The starting design is a nanobody directed at a YbaK/EbsC family protein from Gammaproteobacteria; the target sequence may be just one domain. Nothing here is measured: the structures and their effects on binding are computed predictions.

Target: RQAATQEMTLVDTPNAKTIAELVEQFNLPIEKTVKTLLVKAVEDSASPLVALLVRGDHELNEVKAEKLPQVASPLTFATEEEIRALVNAGPGSLGPVNMPVPVIIDRTVAVMSDFAAGANIDGKHYFGINWDRYVATPEVADIRNVVAGDPSPDGKGTLLIKRGIEVGHIFQ

Starting nanobody: QVQLQESGGGLVQPGGSLRLSCAASGSIFSLSVLGWYRQPPGKQREWVATINSGGYTAYADSVKGRFAISRDNAKNTVYLQMNDLKPEDTAVYYCNALRNGVASWGQGTQVTVSS

Co-folded model of the target and the binder:
Amino acid sequence: RQAATQEMTLVDTPNAKTIAELVEQFNLPIEKTVKTLLVKAVEDSASPLVALLVRGDHELNEVKAEKLPQVASPLTFATEEEIRALVNAGPGSLGPVNMPVPVIIDRTVAVMSDFAAGANIDGKHYFGINWDRYVATPEVADIRNVVAGDPSPDGKGTLLIKRGIEVGHIFQ
Amino acid sequence: QVQLQESGGGLVQPGGSLRLSCAASGSIFSLSVLGWYRQPPGKQREWVATINSGGYTAYADSVKGRFAISRDNAKNTVYLQMNDLKPEDTAVYYCNALRNGVASWGQGTQVTVSS
């Protein structure tokens, strides 16, 4: 993980509800953005929801996420009403800092520094978030779809993605 | 370190009412999401109602219109007003406080709805 170079700042983002809007309006690298997805927790959980975090250009893998012991099966995304019952913000303004429900982050998110995410306040984001500064590093899991350039399962090559189908790794 | 204690449970006839209280000791009650859960006999604990730090409330479908959650931050107390009680509402009722992904639980209070 790269060293933190930024102080966390609360930024007004009244017109940015999507990663694309955030990137465009604030000239952020997309790989420095994090999106927060709230899903239904297992029935006997202490919280009705659990937060899953992936990098802004990544997609949640619902099959991997559904295998987590905290996540209800079948995986069900929370409605805005359910989100607001726990967080004083709606979709598009969610993030890890002061998130009331349990948080699980993708392995790629765990190694990010100086990243942006929603502030859990409508129309606001934190920029310059670093783990173990204003938010403790939460549980880490592998919860995203693979992308081109990922290491192969044996660690000896990279993955190629053709038409949304993984085709294995490339031998060196 | 939030410690929670429920009170107000008891035996009530169908159609009756009870008000549960949950008093917190420790810090940061006003920043917490507060909830009521219940465990019916022989079943898993289930969510009943939630009130967030901003006062927004949500309810399980089985209790909508009959139960009302409220909070008093000055007294560090969350309430559950239960009206039109039915035998299926019989359970141990727990409050919790949720903050930064960590829950604190009370010990529970028994509610029994019986003829």

Numbering runs sequentially along each chain, not by an antibody scheme. The binder's CDR2 lies against a target helix, where T50, N52, S53 and Y56 meet target R84, A85, L86 and the adjoining N88. Binder V33 in CDR1 bridges target L86 and P100. In CDR3, L98 packs against target S47, P100 and V101, while G101 forms a backbone hydrogen bond with target P100. Binder Y37, W47, N96 and W105 engage the target loop around A46 and P48.

Each mutant is built on the parent sequence, meaning the best design so far, and compared with it.

## Mutant 1: N52V

N52V on the binder sends predicted binding sharply down. The parent's asparagine hydrogen-bonds to the target's R84 backbone and N88, and packs against A85 and L86. Valine's side chain can make neither bond, which may be why no reliable pose emerges.

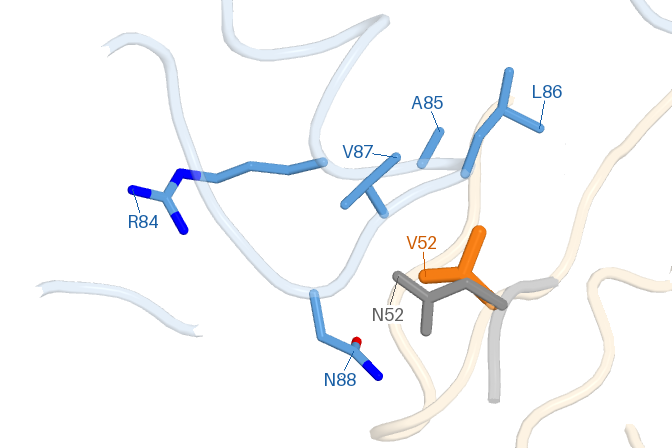
N52V overlaid on the parent pose near target R84 and N88, with the old side chain gray, the new one orange and target residues blue. In every panel, a dashed line is a polar contact in that particular model; only those that persist from model to model count as bonds in the text.

## Mutant 2: N52D

Applied to the parent sequence, N52D is predicted to strongly disfavor binding. The complex again has no dependable pose. Aspartate keeps asparagine's shape but is charged and cannot donate a hydrogen bond, suggesting that the target's R84 backbone needs a donor.

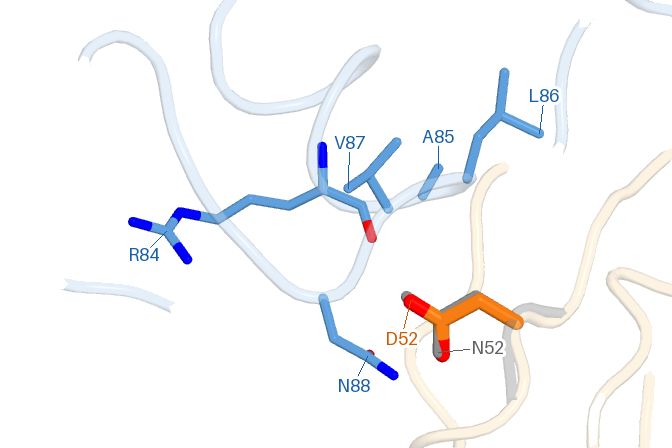
N52D overlaid on the parent pose beside target R84 to N88.

## Mutant 3: Y56N and N96D

Our model suggests that Y56N with N96D greatly hinders recognition of the target. Binder Y56 covered target R84 and A85, and binder N96 hydrogen-bonded to the target's A46 backbone. Losing either the ring or the amide could explain why the binder cannot be placed confidently.

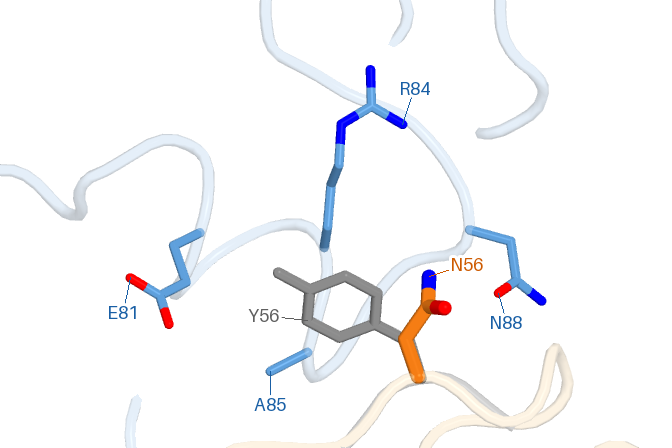
Y56N overlaid on the parent pose near target R84 and A85.

## Mutant 4: N52Y

Under N52Y, interaction with the target is expected to be heavily disfavored. No convincing pose results. Tyrosine can donate a hydrogen bond, but probably reaches too far to replace asparagine's bonds to target R84 and N88.

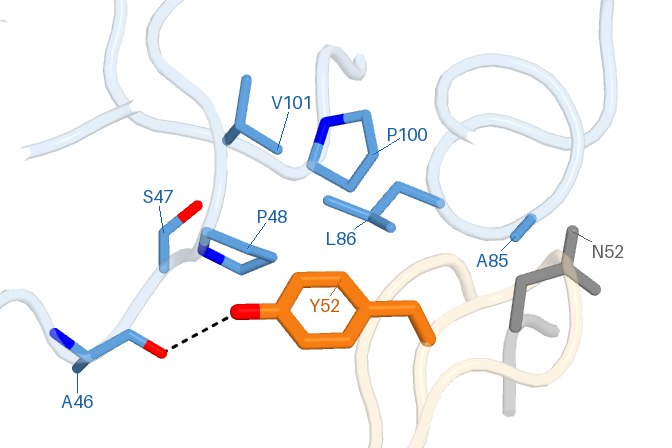
N52Y, shown with target A85, L86 and P100.

## Mutant 5: S32I and L98P

With S32I and L98P in place, the binder is predicted to underperform the parent sequence. Binder position 32 makes no lasting contact either way. Proline at 98 keeps target P100 but gives up S47 and V101. The pose shifts, and binder Y37 loses its bond to target A46. Proline is the likelier cause, though it is not tested alone.

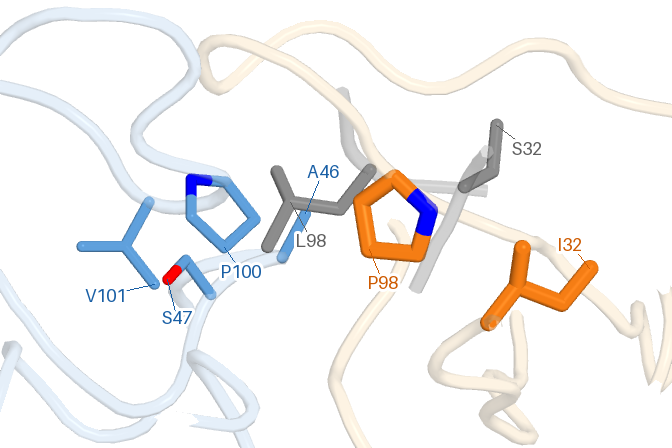
L98P and S32I, with target S47, P100 and V101.

## Mutant 6: V33K and L98F

After V33K and L98F, modelled binding deteriorates badly. Both original side chains sat on largely nonpolar target surface around P100, and the mutant has no trustworthy pose. Lysine may bury a charge there, or phenylalanine may crowd the site.

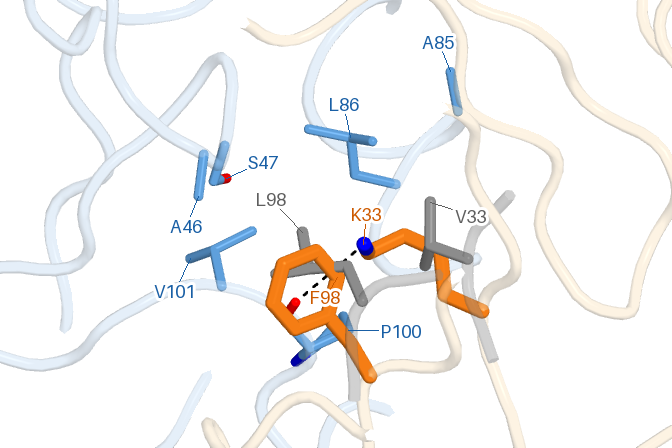
L98F and V33K, with target S47, L86 and P100.

## Mutant 7: S53T and R99Y

S53T and R99Y on the binder move predicted binding up. Threonine only grazes target N88, where serine made a hydrogen bond, and binder position 99 still just brushes target P100. Binder Y56 loses its packing on target R84, but binder G101 gains a backbone bond to target M99. That bond may help, though neither substitution can claim it alone. Both enter the parent sequence.

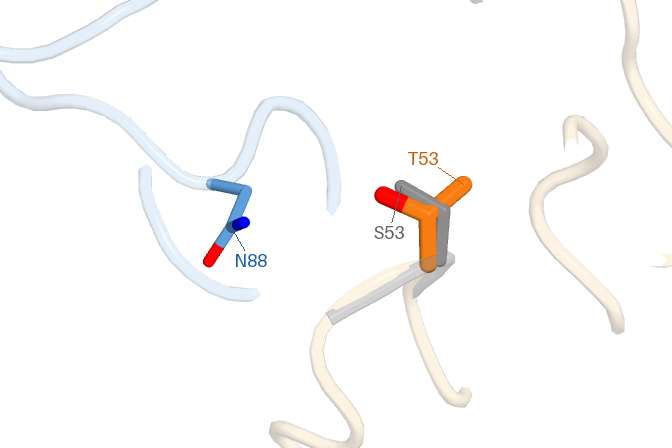
S53T beside target N88.

## Mutant 8: I28L and V102R

Applied together, I28L and V102R are predicted to favor binding. Binder position 28 stays clear of the target, and 102 hardly reaches target P100 before or after. Binder Y56 picks up packing on target A85, but the contacts do not really explain the gain. Both substitutions are carried forward.

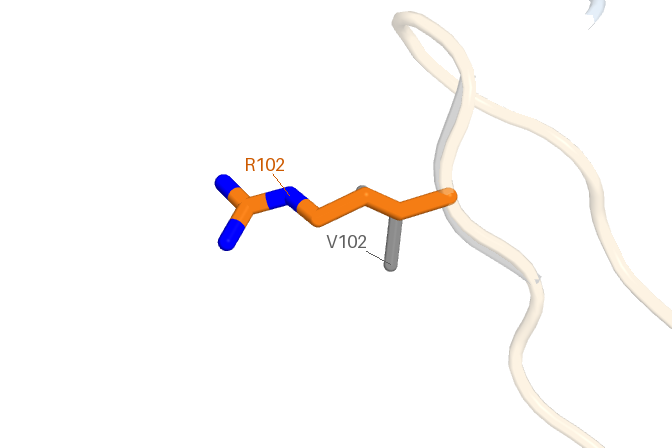
V102R, with no target residue close enough to draw.

## Mutant 9: L98K and R102M

The model suggests that L98K with R102M severely hinders recognition. Binder L98 now packs against target A46 and S47, whereas R102 is peripheral. A charge in leucine's place could account for the lack of a credible pose, although methionine may contribute.

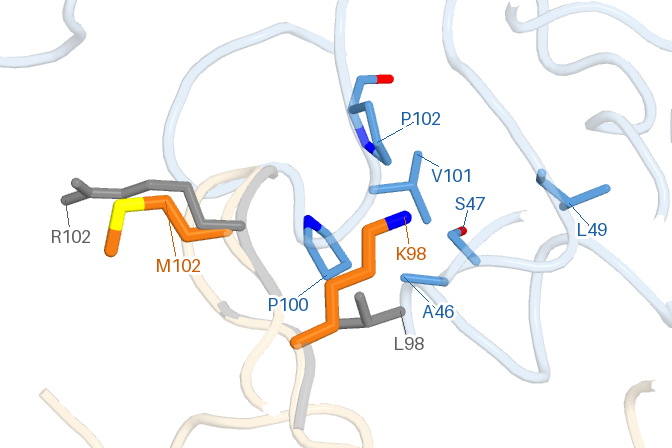
L98K and R102M overlaid on the parent pose near target A46, S47 and P100.

## Mutant 10: N96F and G101D

Under N96F and G101D, the predicted interaction is strongly disfavored. No reliable complex forms in the model. Phenylalanine cannot replace asparagine's bond to the target's A46 backbone. Aspartate adds bulk and charge where glycine's backbone bonded to target M99 and P100. Either change could be responsible.

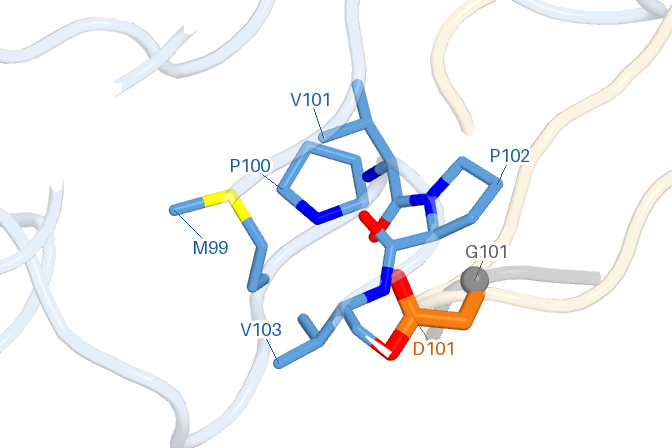
G101D overlaid on the parent pose beside target M99 and P100.

## Mutant 11: L98F and G101F

With L98F and G101F, the binder falls far below the parent sequence in predicted binding. Its placement becomes uncertain. Two rings may be too bulky where leucine met target A46 and S47 and glycine lay against target M99 and P100.

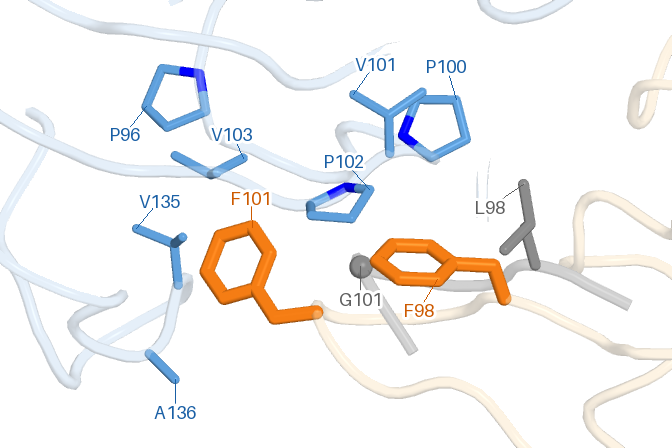
G101F and L98F, with target P100, V101 and P102.

## Mutant 12: N100L

After N100L, computed binding deteriorates. Asparagine only skimmed target N98, M99 and P100. Leucine packs against target N98, but neighboring binder G101 loses its backbone bond to target M99. The new packing seems a poor trade for that bond.

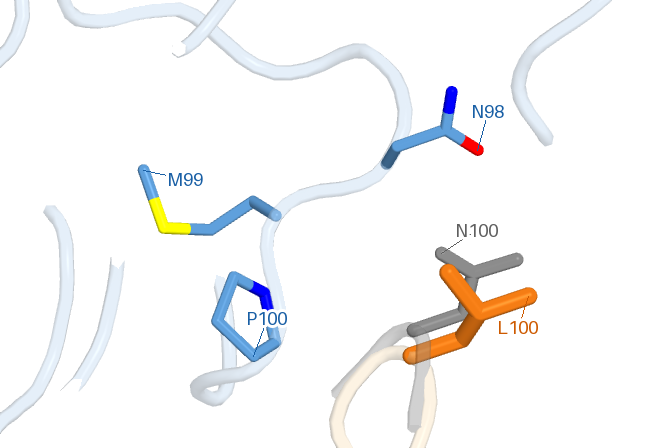
N100L beside target N98, M99 and P100.

## Mutant 13: G54S and Y56Q

G54S and Y56Q on the binder bring predicted binding steeply down. Serine turns a glancing contact with target N88 into a hydrogen bond. Glutamine, however, scarcely reaches target R84 and A85, which tyrosine covered, and binder L98 leaves target A46. Losing the ring plausibly outweighs the added bond.

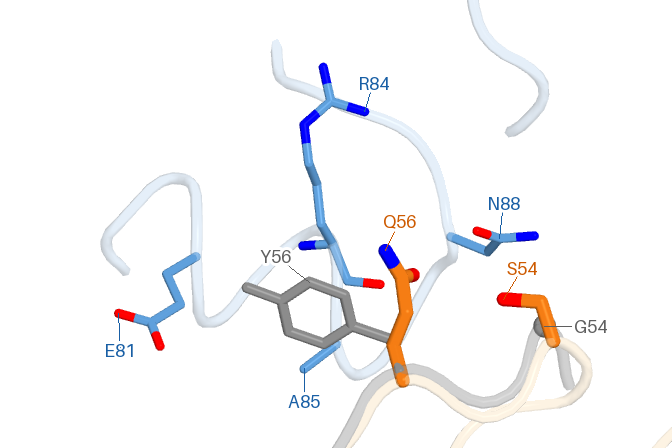
Y56Q and G54S, with target R84, A85 and N88.

## Mutant 14: V33P

Applied to the parent sequence, V33P is predicted to favor binding. Proline keeps valine's packing on target L86 and P100. Binder Q44 gains a hydrogen bond to target D44, while binder A58 and L98 gain packing on target E82 and P100, respectively. Binder N52, Y56 and L98 give up packing on target L86, A85 and A46, respectively. Compact, rigid proline may seat the binder more favorably. V33P joins the parent sequence.

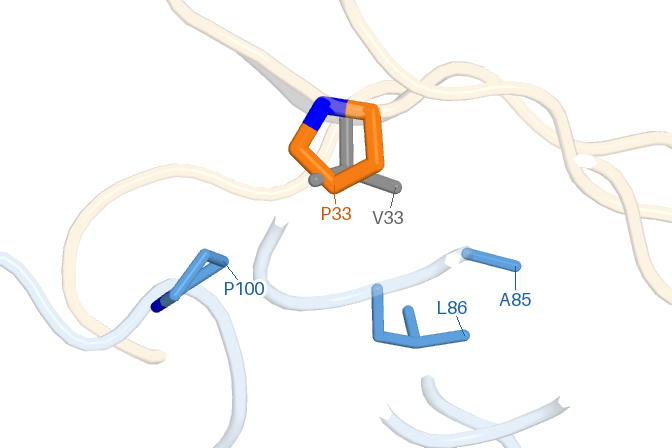
V33P beside target L86 and P100.

## Mutant 15: A58I and Y99H

Our model suggests that A58I with Y99H leaves recognition about the same. Isoleucine extends alanine's packing on target E81 and E82 to A85 and L86, while histidine, like tyrosine, only brushes target P100. More contact need not mean better predicted binding, and the parent sequence stays unchanged.

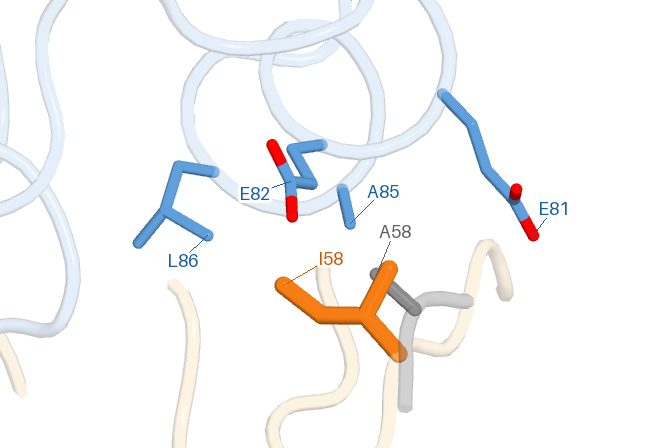
A58I beside target E81, E82, A85 and L86.

## Mutant 16: Y56E and Y99M

Under Y56E and Y99M, interaction is expected to be greatly disfavored. Glutamate might seem a good partner for target R84, yet it hardly touches the residue that tyrosine packed against. Methionine loses the faint contact with target P100. A missing ring at binder position 56 is again the suspect, though never isolated.

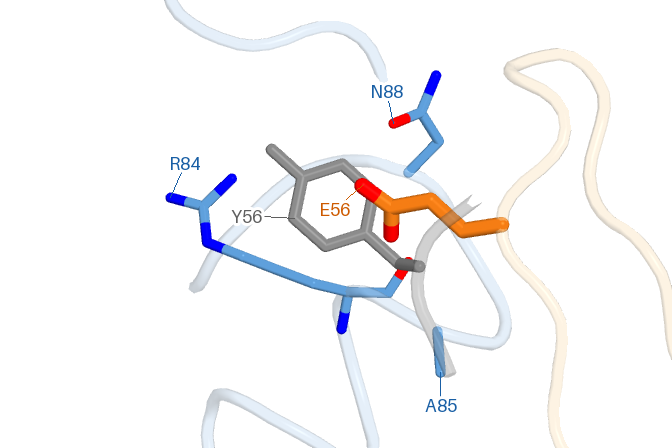
Y56E near target R84, A85 and N88.

## Mutant 17: T50G

With T50G in place, the binder is predicted to underperform the parent sequence by a wide margin. Threonine packed against target L86; glycine merely grazes target A85. Binder N52 gains contacts along the helix, but binder Q44 loses target D44 and binder Y37 loses its packing on target A46. Removing the side chain may let the binder tip away from that loop.

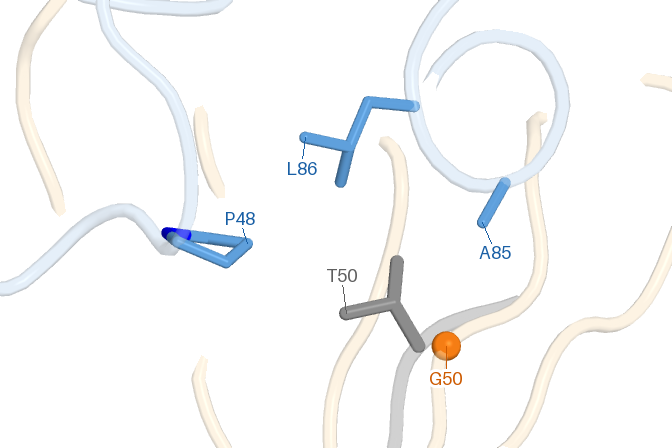
T50G near target P48, A85 and L86.

## Mutant 18: P33L and R102W

After P33L and R102W, modelled binding deteriorates sharply. No dependable pose remains. Leucine may be too large for proline's place between target L86 and P100, although tryptophan at the previously peripheral binder position 102 could also interfere.

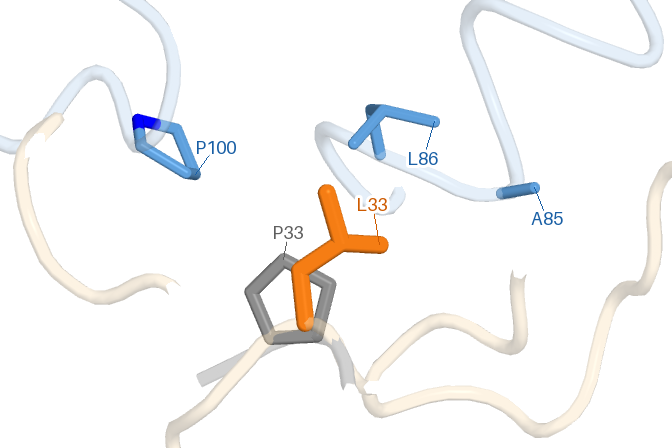
P33L overlaid on the parent pose beside target L86 and P100.

## What this target wants

The best design is mutant 14, carrying I28L, V33P, S53T, R99Y and V102R. Its predicted binding is far better than the starting design's, and its interface is modelled with confidence.

Final nanobody: QVQLQESGGGLVQPGGSLRLSCAASGSLFSLSPLGWYRQPPGKQREWVATINTGGYTAYADSVKGRFAISRDNAKNTVYLQMNDLKPEDTAVYYCNALYNGRASWGQGTQVTVSS

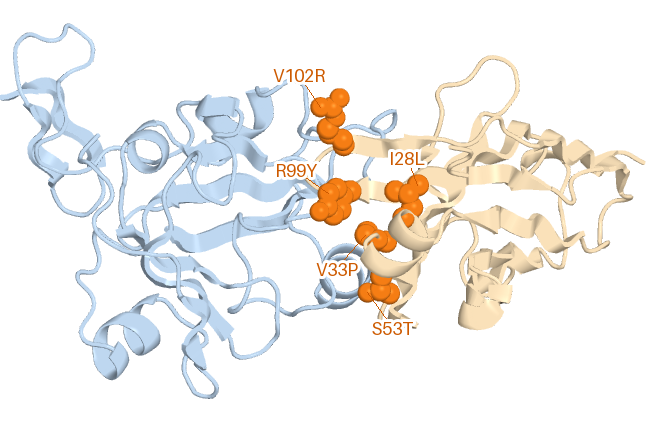
The final complex, with the target pale blue, the binder pale orange and substituted side chains as orange spheres.

At the target helix, the predictions favor binder N52, whose small neutral amide bonds to target R84 and N88; valine, aspartate and tyrosine all fare far worse. They favor threonine over glycine at binder position 50, against target L86, and compact proline at 33, between target L86 and P100.

Evidence from paired substitutions is less certain, but points to an aromatic ring at binder position 56, an amide at 96, leucine at 98 and glycine at 101. Binder Y37, Q44, R45, W47 and W105 hold the target's D44 to P48 loop, though none is varied here.

The predictions argue against charge or extra bulk at binder positions 33, 98 and 101, and against gaining side-chain packing at the expense of the backbone bonds to target M99 and P100.